Designing an antibody Fv against a Maribacter DUF7668 domain-containing protein

Target sequence: MIDNDMHQLAYNLNNELLDYINHRNLNKLNSNYGITSAMFEEIEEVINDVGVDLKKVGLKIKGGKLLDIWEFDELNGYGVEVDLITINGERTDLTLITELDKVGEGYKLEYRQLGVM

Starting antibody: VH: DVQLQESGPSLVKPSQTLSLTCSVTGDSVSSHSWSWIRKFPGNRLEYMGYVFNSGRILYNPSLKSRISITRDTSKNQYYLDLNSVTTEDTATYYCANGYLLYWGQGTLVTVSA VL: DIVLTQSPATLSVTPGNSVSLSCRASQSVTGRLHWYQQKSHESPRLLIKYAKTLESGIPSRFSGSGSGTDFTLSINSVETEDFGMYFCQQRDFAQRTFGGGTKLEIK

This is the structural model for those sequences.
């Protein structure tokens, strides 16, 4: 069972990651999330494939219960799946997949995948 | 294009371990997430487990006590071990990617004395 | 656990007619509901993702609708290649479950 603090942390960190993606903040993407320029090009390609031009409109977390978080059965940590819409509220069918790794007494968010389904 | 193919025995005796291999081509097994699914006689589908690209795993709770999913990145394969099988484990076993878009052809495994 | 109940279990139809297949969830699903087709001797094929989005390469006679607990797969003007099993599937809260299936067969 995931408590409210963990859910809120996952939400806040995925929002931060999305903010850096939306603004093409390559320095923060790399330093905070280990996302290289090559990885970001792949992220942009996936976004373009669903008809979204990131240079014109950003992405945000689809509200409600569409942030899904669970604890892994092996190797400690949590998986997080986040459904996305455009800032304008348009459906994208994109899912952002991240993981929370325990680091000391806290957690670090790791980017894993952005894709459809 | 990603392709998956199951391989392994078609007959396993009760109480033994069912072991299957999924061979992946067209992408790296370490770059994506992967699943095992089975279809029982009578057409009921059951998700068995899911390995993430990080190597982390999520099992169907009903199978947790006897299932293991592993992978070998050098062979581009991932595996299913199901311990202590009974005749109720007779099914067609599928490997698939994590979002169930690409499926293997399936392999029938019969558990019989 | 979320249970997906599909109805009818079997649906007999003459090619050219239209049909609707039902999938009901035991509790609300947040839109991560997908539809699969499985023909005899084939693997399942994704038809509809996120309740309503047609997968690339799937004919436009297939469509999905619904939200919450009630979902429908519609086939407008069934063709002979459409006969087989149809499954709904959901993945809320990392839980993945399938409905029991609807067999679509020739009348």

The site covers target strands bearing D68, W70, E81, D83, I97, E99, D101, R112 and Q113, along with loop residues such as K62, F72, D73, E74, N76 and M117. Each antibody chain is numbered sequentially, as is the target. All structures and changes in binding described here are computed, not measured. The starting antibody, which the model cannot place reliably on the target, is the initial running best.

What happens with light-chain R32→W/T53→E, in CDR-L1 and CDR-L2?

Result: predicted affinity decreases. The replacements remove a positive charge and add a negative one, which may suit this acidic target poorly. Neither antibody has a dependable pose, however, so contacts cannot explain the outcome.

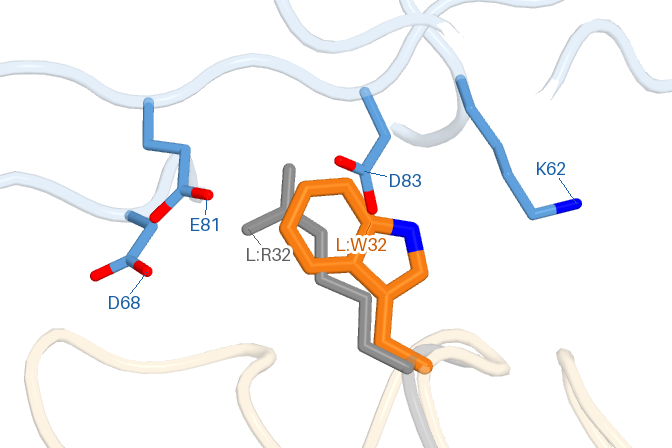
Light-chain R32→W near target K62, D68, E81 and D83, with the old binder laid onto the new pose, the old side chain gray, the new one orange and target residues blue. Dashes in these pictures mark polar contacts in a single prediction; the discussion ignores those that don't recur across predictions.

How does heavy-chain R56→Y/light-chain R32→S, in CDR-H2 and CDR-L1, fare?

Result: this variant lowers predicted affinity. Two arginines give way to neutral side chains, but the pose remains uncertain and neither replacement can be singled out.

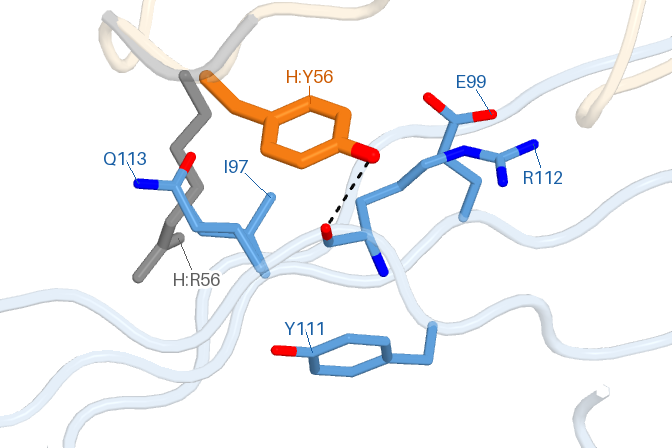
Heavy-chain R56→Y near target I97, E99, R112 and Q113, with the old binder laid onto the new pose.

What about heavy-chain F52→Y/S54→T, both in CDR-H2?

Result: predicted affinity decreases. One replacement adds a hydroxyl and the other a methyl group. With no trustworthy pose, there are no contacts to say why, and the starting antibody remains the running best.

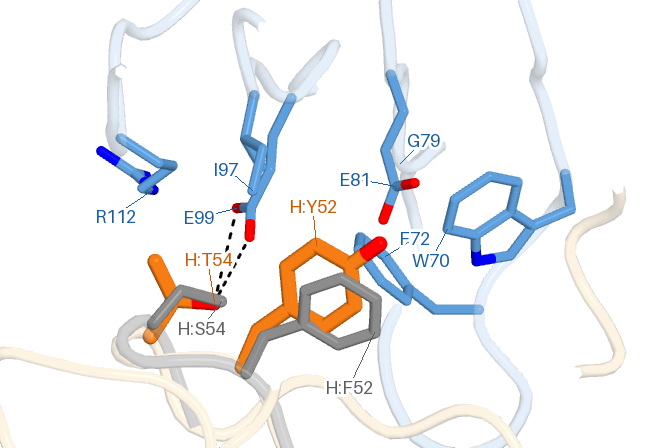
Heavy-chain F52→Y/S54→T near target W70, F72, I97, E99 and R112.

What does heavy-chain I57→T do in CDR-H2?

Result: predicted affinity increases greatly, and the variant becomes the running best. A well-defined pose now appears, in which T57 pairs backbone to backbone with target D73 and makes further hydrogen bonds to target D73 and E74. Threonine keeps the branched shape of isoleucine but offers a hydroxyl, which probably suits this acidic loop better than a purely hydrocarbon side chain.

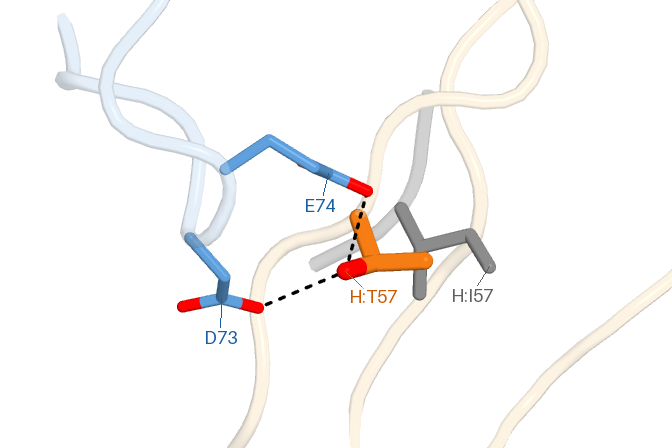
Heavy-chain I57→T beside target D73 and E74.

What follows from light-chain G31→D/A94→G, in CDR-L1 and CDR-L3?

Result: there is a large increase in predicted affinity, and both replacements join the running best. G31 has no consistent contact, whereas D31 forms a salt bridge with target K62. Position 94 trades packing against target W70 for a backbone hydrogen bond to target D68. Heavy-chain Y50 also gains a hydrogen bond to target W70, and heavy-chain L101 reaches target M117, although heavy-chain T57 loses one of its bonds to target D73. Either replacement, or both, could account for the gain.

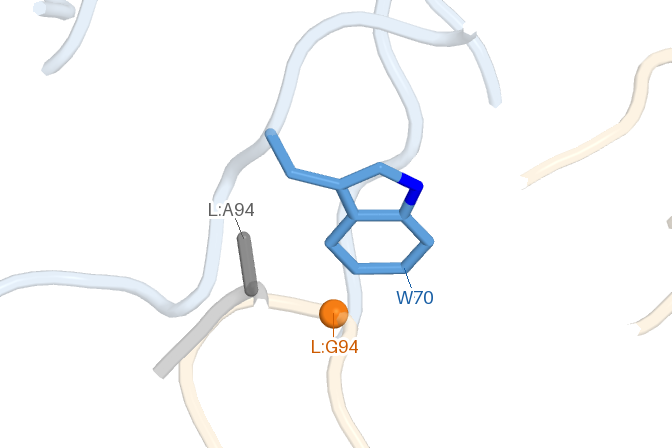
Light-chain A94→G beside target W70.

How does the antibody respond to heavy-chain S54→D/light-chain T30→A, in CDR-H2 and CDR-L1?

Result: predicted affinity decreases sharply. S54 hydrogen-bonds to target E99, including through the backbone, while D54 instead forms a salt bridge with target R112. Heavy-chain Y50 and F52 both lose contact with target W70. Light-chain position 30 rests against target K65 either way, so the likelier problem is a carboxylate placed where a hydroxyl served an acidic partner.

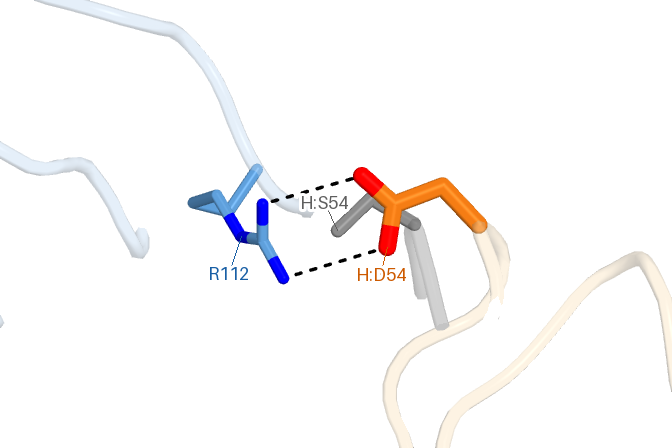
Heavy-chain S54→D beside target R112, with the old binder laid onto the new pose.

What is the effect of heavy-chain S33→R/T57→H, in CDR-H1 and CDR-H2?

Result: the variant shows a large decrease in predicted affinity. S33 only grazes target Q113, and R33 gains a salt bridge with target E81. H57, however, merely leans on target D73, without threonine's hydrogen bonds to the D73–E74 loop. Heavy-chain F52, N53 and S54 also lose contacts. The new charge pair apparently cannot make up for a disturbed CDR-H2.

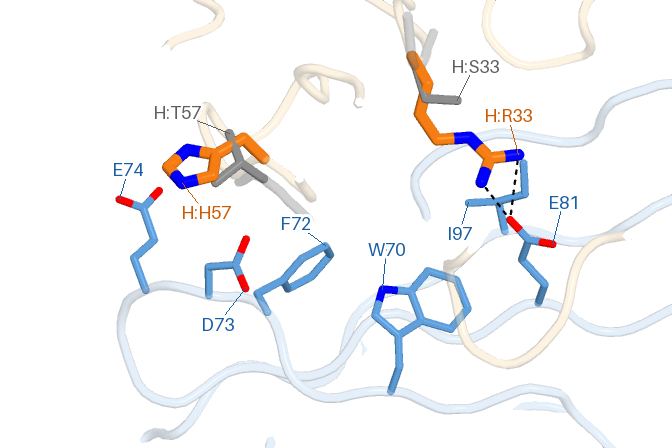
Heavy-chain S33→R/T57→H near target W70, F72, D73, E74 and E81.

What comes of heavy-chain N53→P/S54→T in CDR-H2?

Result: predicted affinity decreases. N53 lies against target R112 and hydrogen-bonds to target Q113, but proline, with no polar side chain, hardly reaches either. T54 keeps a hydrogen bond to target E99 and adds packing, yet lacks serine's backbone bond. The lost hydrogen bonds plausibly outweigh the extra packing.

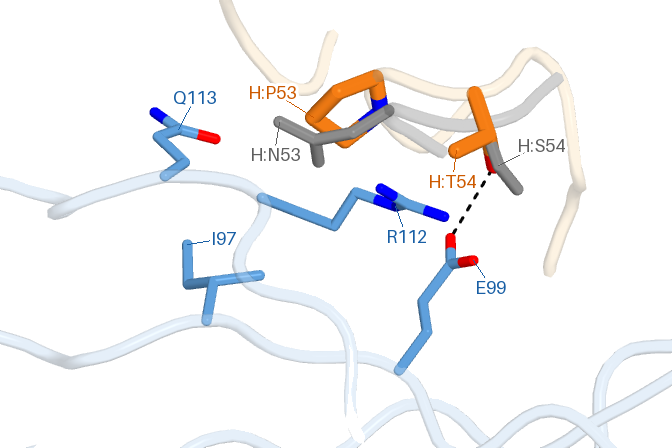
Heavy-chain N53→P/S54→T near target I97, E99, R112 and Q113.

How does heavy-chain R56→L, in CDR-H2, compare with the running best?

Result: this replacement decreases predicted affinity. R56 forms salt bridges with target E99 and D101, hydrogen-bonds to target N76 and lies against target F72, though it sits close to the positive target R112. Leucine can make none of those polar bonds. The pose shifts, leaving L56 against target I97, R112 and Q113, and heavy-chain Y50 and F52 lose target W70. The arginine seems to help set the binding orientation.

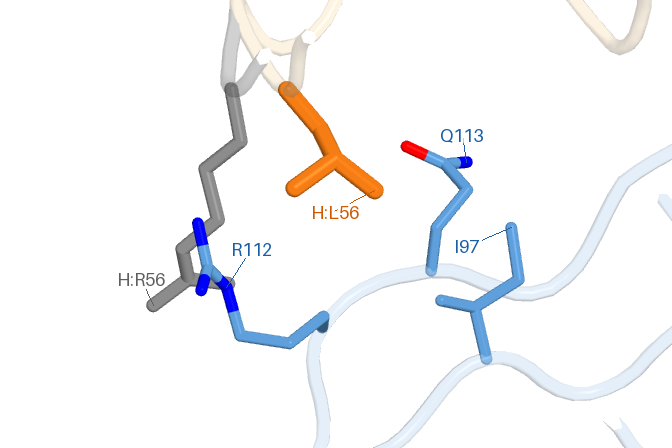
Heavy-chain R56→L near target I97, R112 and Q113, with the old binder laid onto the new pose.

What happens with heavy-chain H32→L/Y59→H, in CDR-H1 and CDR-H2?

Result: predicted affinity is essentially unchanged, and the running best stays. Position 32 swaps a hydrogen bond to target Q113 for packing against it. H59 keeps tyrosine's backbone bond to target D73 and adds another hydrogen bond there, but heavy-chain K64 loses its salt bridge to that same aspartate. The gains and losses may cancel.

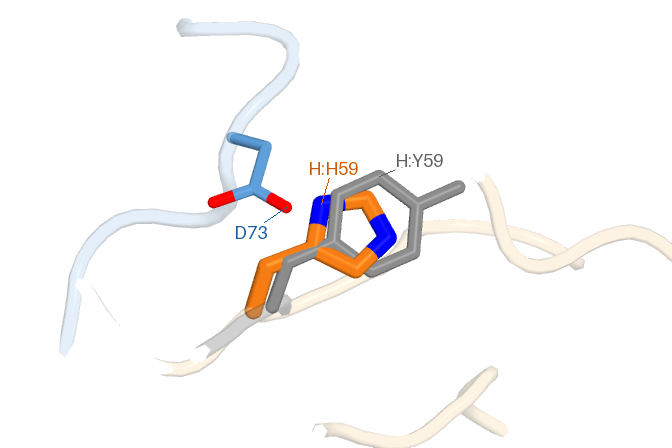
Heavy-chain Y59→H beside target D73.

What does heavy-chain R56→Y do on its own?

Result: predicted affinity decreases steeply. Tyrosine hydrogen-bonds to target E99 and rests on target R112, but arginine's salt bridges with target E99 and D101 and its bonds to target N76 are gone. Heavy-chain Y50 also loses its bond to target W70. As with leucine, a neutral side chain appears unable to replace arginine's charge and reach.

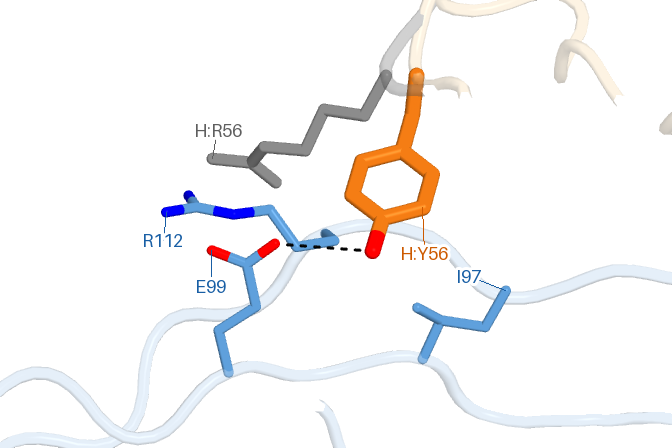
Heavy-chain R56→Y near target I97, E99 and R112, with the old binder laid onto the new pose.

What about heavy-chain Y59→R in CDR-H2?

Result: the variant leaves predicted affinity about level and is not kept. R59 retains the backbone hydrogen bond to target D73 and adds a salt bridge with it, while heavy-chain K64 stops packing there. Since K64 already pairs with this aspartate in the running best, another positive charge may have little to add.

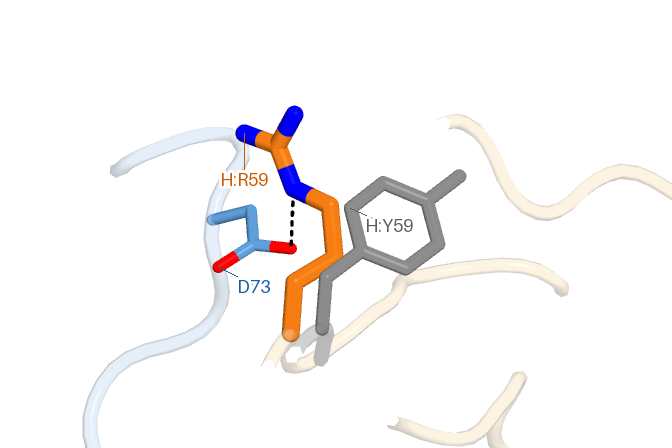
Heavy-chain Y59→R beside target D73.

How does light-chain D31→Y fare in CDR-L1?

Result: there is no clear change in predicted affinity, so D31 stays. Tyrosine gives up the salt bridge with target K62, but packs against target K62, L66 and D83 and hydrogen-bonds to D83. Light-chain Y50 loses its own contacts with target D83, so the exchange looks roughly even. The salt bridge seems to be replaceable.

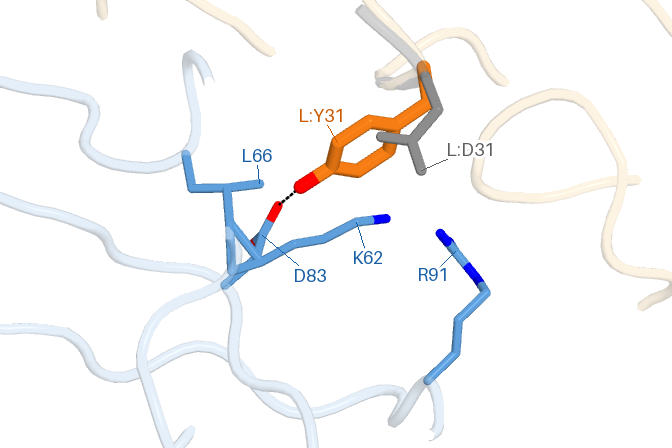
Light-chain D31→Y near target K62, L66, D83 and R91.

What is the effect of heavy-chain H32→N/light-chain D92→N, in CDR-H1 and CDR-L3?

Result: predicted affinity increases, and this variant becomes the running best. Heavy-chain N32 only brushes target Q113, losing histidine's hydrogen bond. Light-chain D92 has a salt bridge with target K65 but sits near the like-charged target D68, and neutral N92 has neither interaction. Light-chain R32 is also no longer close to target K65. With no new bonds formed, relief of charge repulsion is a plausible explanation, though the two replacements are not tested separately.

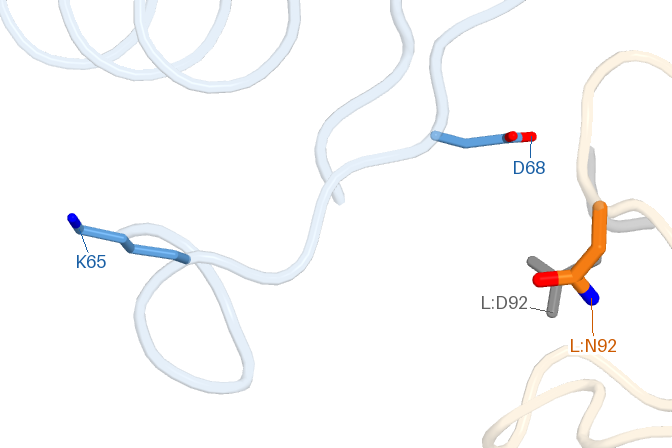
Light-chain D92→N near target K65 and D68.

What does heavy-chain Y59→F do in CDR-H2?

Result: predicted affinity holds about steady, and the running best keeps Y59. Removing the hydroxyl leaves the backbone hydrogen bond to target D73 intact. Histidine and arginine preserve that bond too, which suggests that the side chain here matters little.

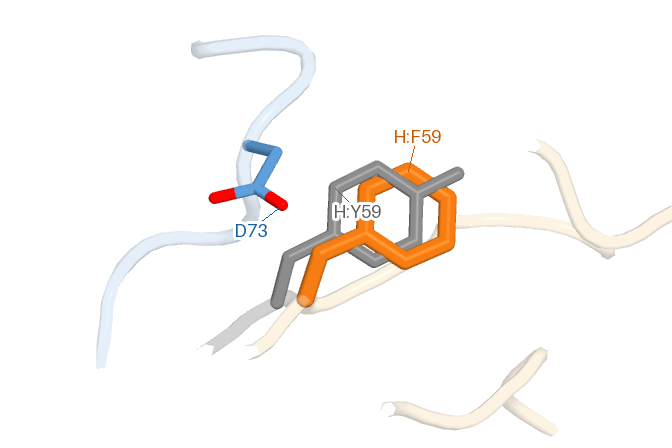
Heavy-chain Y59→F beside target D73.

What follows from heavy-chain R56→S/L58→H in CDR-H2?

Result: this variant brings a large decrease in predicted affinity. Short, neutral S56 contacts only target R112, abandoning arginine's network with target N76, E99 and D101. L58 sits against target F72, whereas the more polar H58 scarcely meets it. Heavy-chain F52 also comes away from target W70, F72 and E99. The loss fits the other replacements of R56, though H58 may contribute.

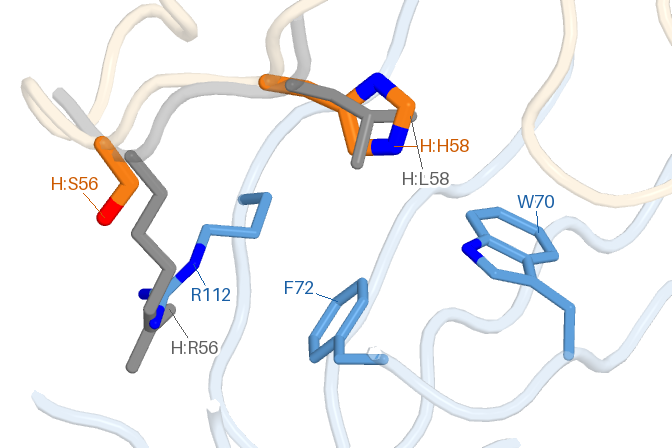
Heavy-chain R56→S/L58→H near target W70, F72 and R112, with the old binder laid onto the new pose.

How does the antibody respond to light-chain G94→P in CDR-L3?

Result: predicted affinity decreases greatly. In the running best, G94 makes only glancing contact with target D68 and W70. Proline packs against W70, but neighboring light-chain F93 loses its backbone hydrogen bond to target D68, and light-chain R32 comes close to the positive target K65. Proline's rigid ring probably prevents a loop shape that glycine allows.

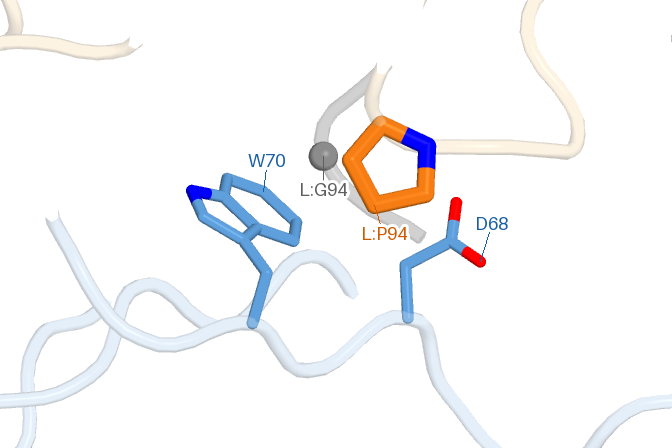
Light-chain G94→P near target D68 and W70.

What comes of heavy-chain L101→A/light-chain N92→D, in CDR-H3 and CDR-L3?

Result: the pair decreases predicted affinity. L101 packs against target M117, which alanine is too short to reach, and heavy-chain Y99 loses its packing on target V116 and M117. Light-chain D92 brings a negative charge back beside target D68, this time without a salt bridge to target K65. Lost hydrophobic contact and renewed repulsion could each contribute.

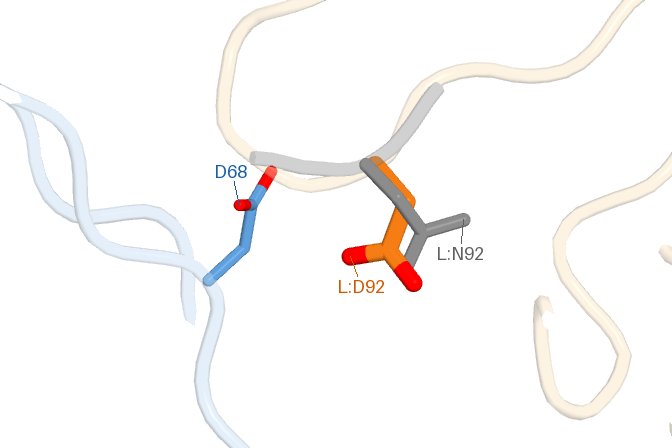
Light-chain N92→D beside target D68.

The best design overall carries heavy-chain H32→N/I57→T and light-chain G31→D/D92→N/A94→G. It has a confidently modelled interface and far higher predicted affinity than the starting antibody.

Final antibody: VH: DVQLQESGPSLVKPSQTLSLTCSVTGDSVSSNSWSWIRKFPGNRLEYMGYVFNSGRTLYNPSLKSRISITRDTSKNQYYLDLNSVTTEDTATYYCANGYLLYWGQGTLVTVSA VL: DIVLTQSPATLSVTPGNSVSLSCRASQSVTDRLHWYQQKSHESPRLLIKYAKTLESGIPSRFSGSGSGTDFTLSINSVETEDFGMYFCQQRNFGQRTFGGGTKLEIK

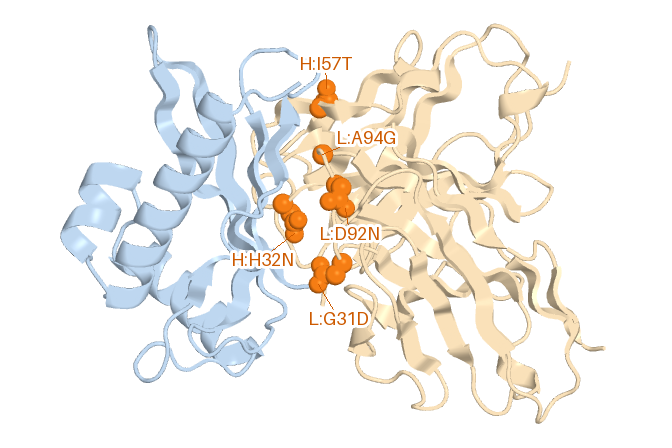
The whole final complex, with the target pale blue, the binder pale orange and side chains that differ from the start shown as orange spheres.

What does this target want from a binder? The predictions favor an interface built around CDR-H2. Heavy-chain position 56 does best with arginine, reaching target N76, E99 and D101, and position 57 with threonine, bonding to the target D73–E74 loop. Small polar side chains at heavy-chain N53 and S54 meet target Q113 and E99, while heavy-chain Y50, F52 and L58 engage the aromatic patch of target W70 and F72. Heavy-chain Y99 and L101 supply hydrophobic bulk around target M117. Heavy-chain position 59 binds through its backbone and tolerates varied side chains.

In the modelled complex, light-chain R32, R91 and R96 face the acidic patch of target D68, E81 and D83, although their individual contributions are not isolated. The predictions favor flexible glycine at light-chain 94 and, less certainly, a neutral residue at 92, while either aspartate or tyrosine serves at 31. They argue against removing heavy-chain R56, putting proline at light-chain 94, adding negative charge beside target D68 or E99, and gaining a salt bridge at the cost of established CDR-H2 hydrogen bonds.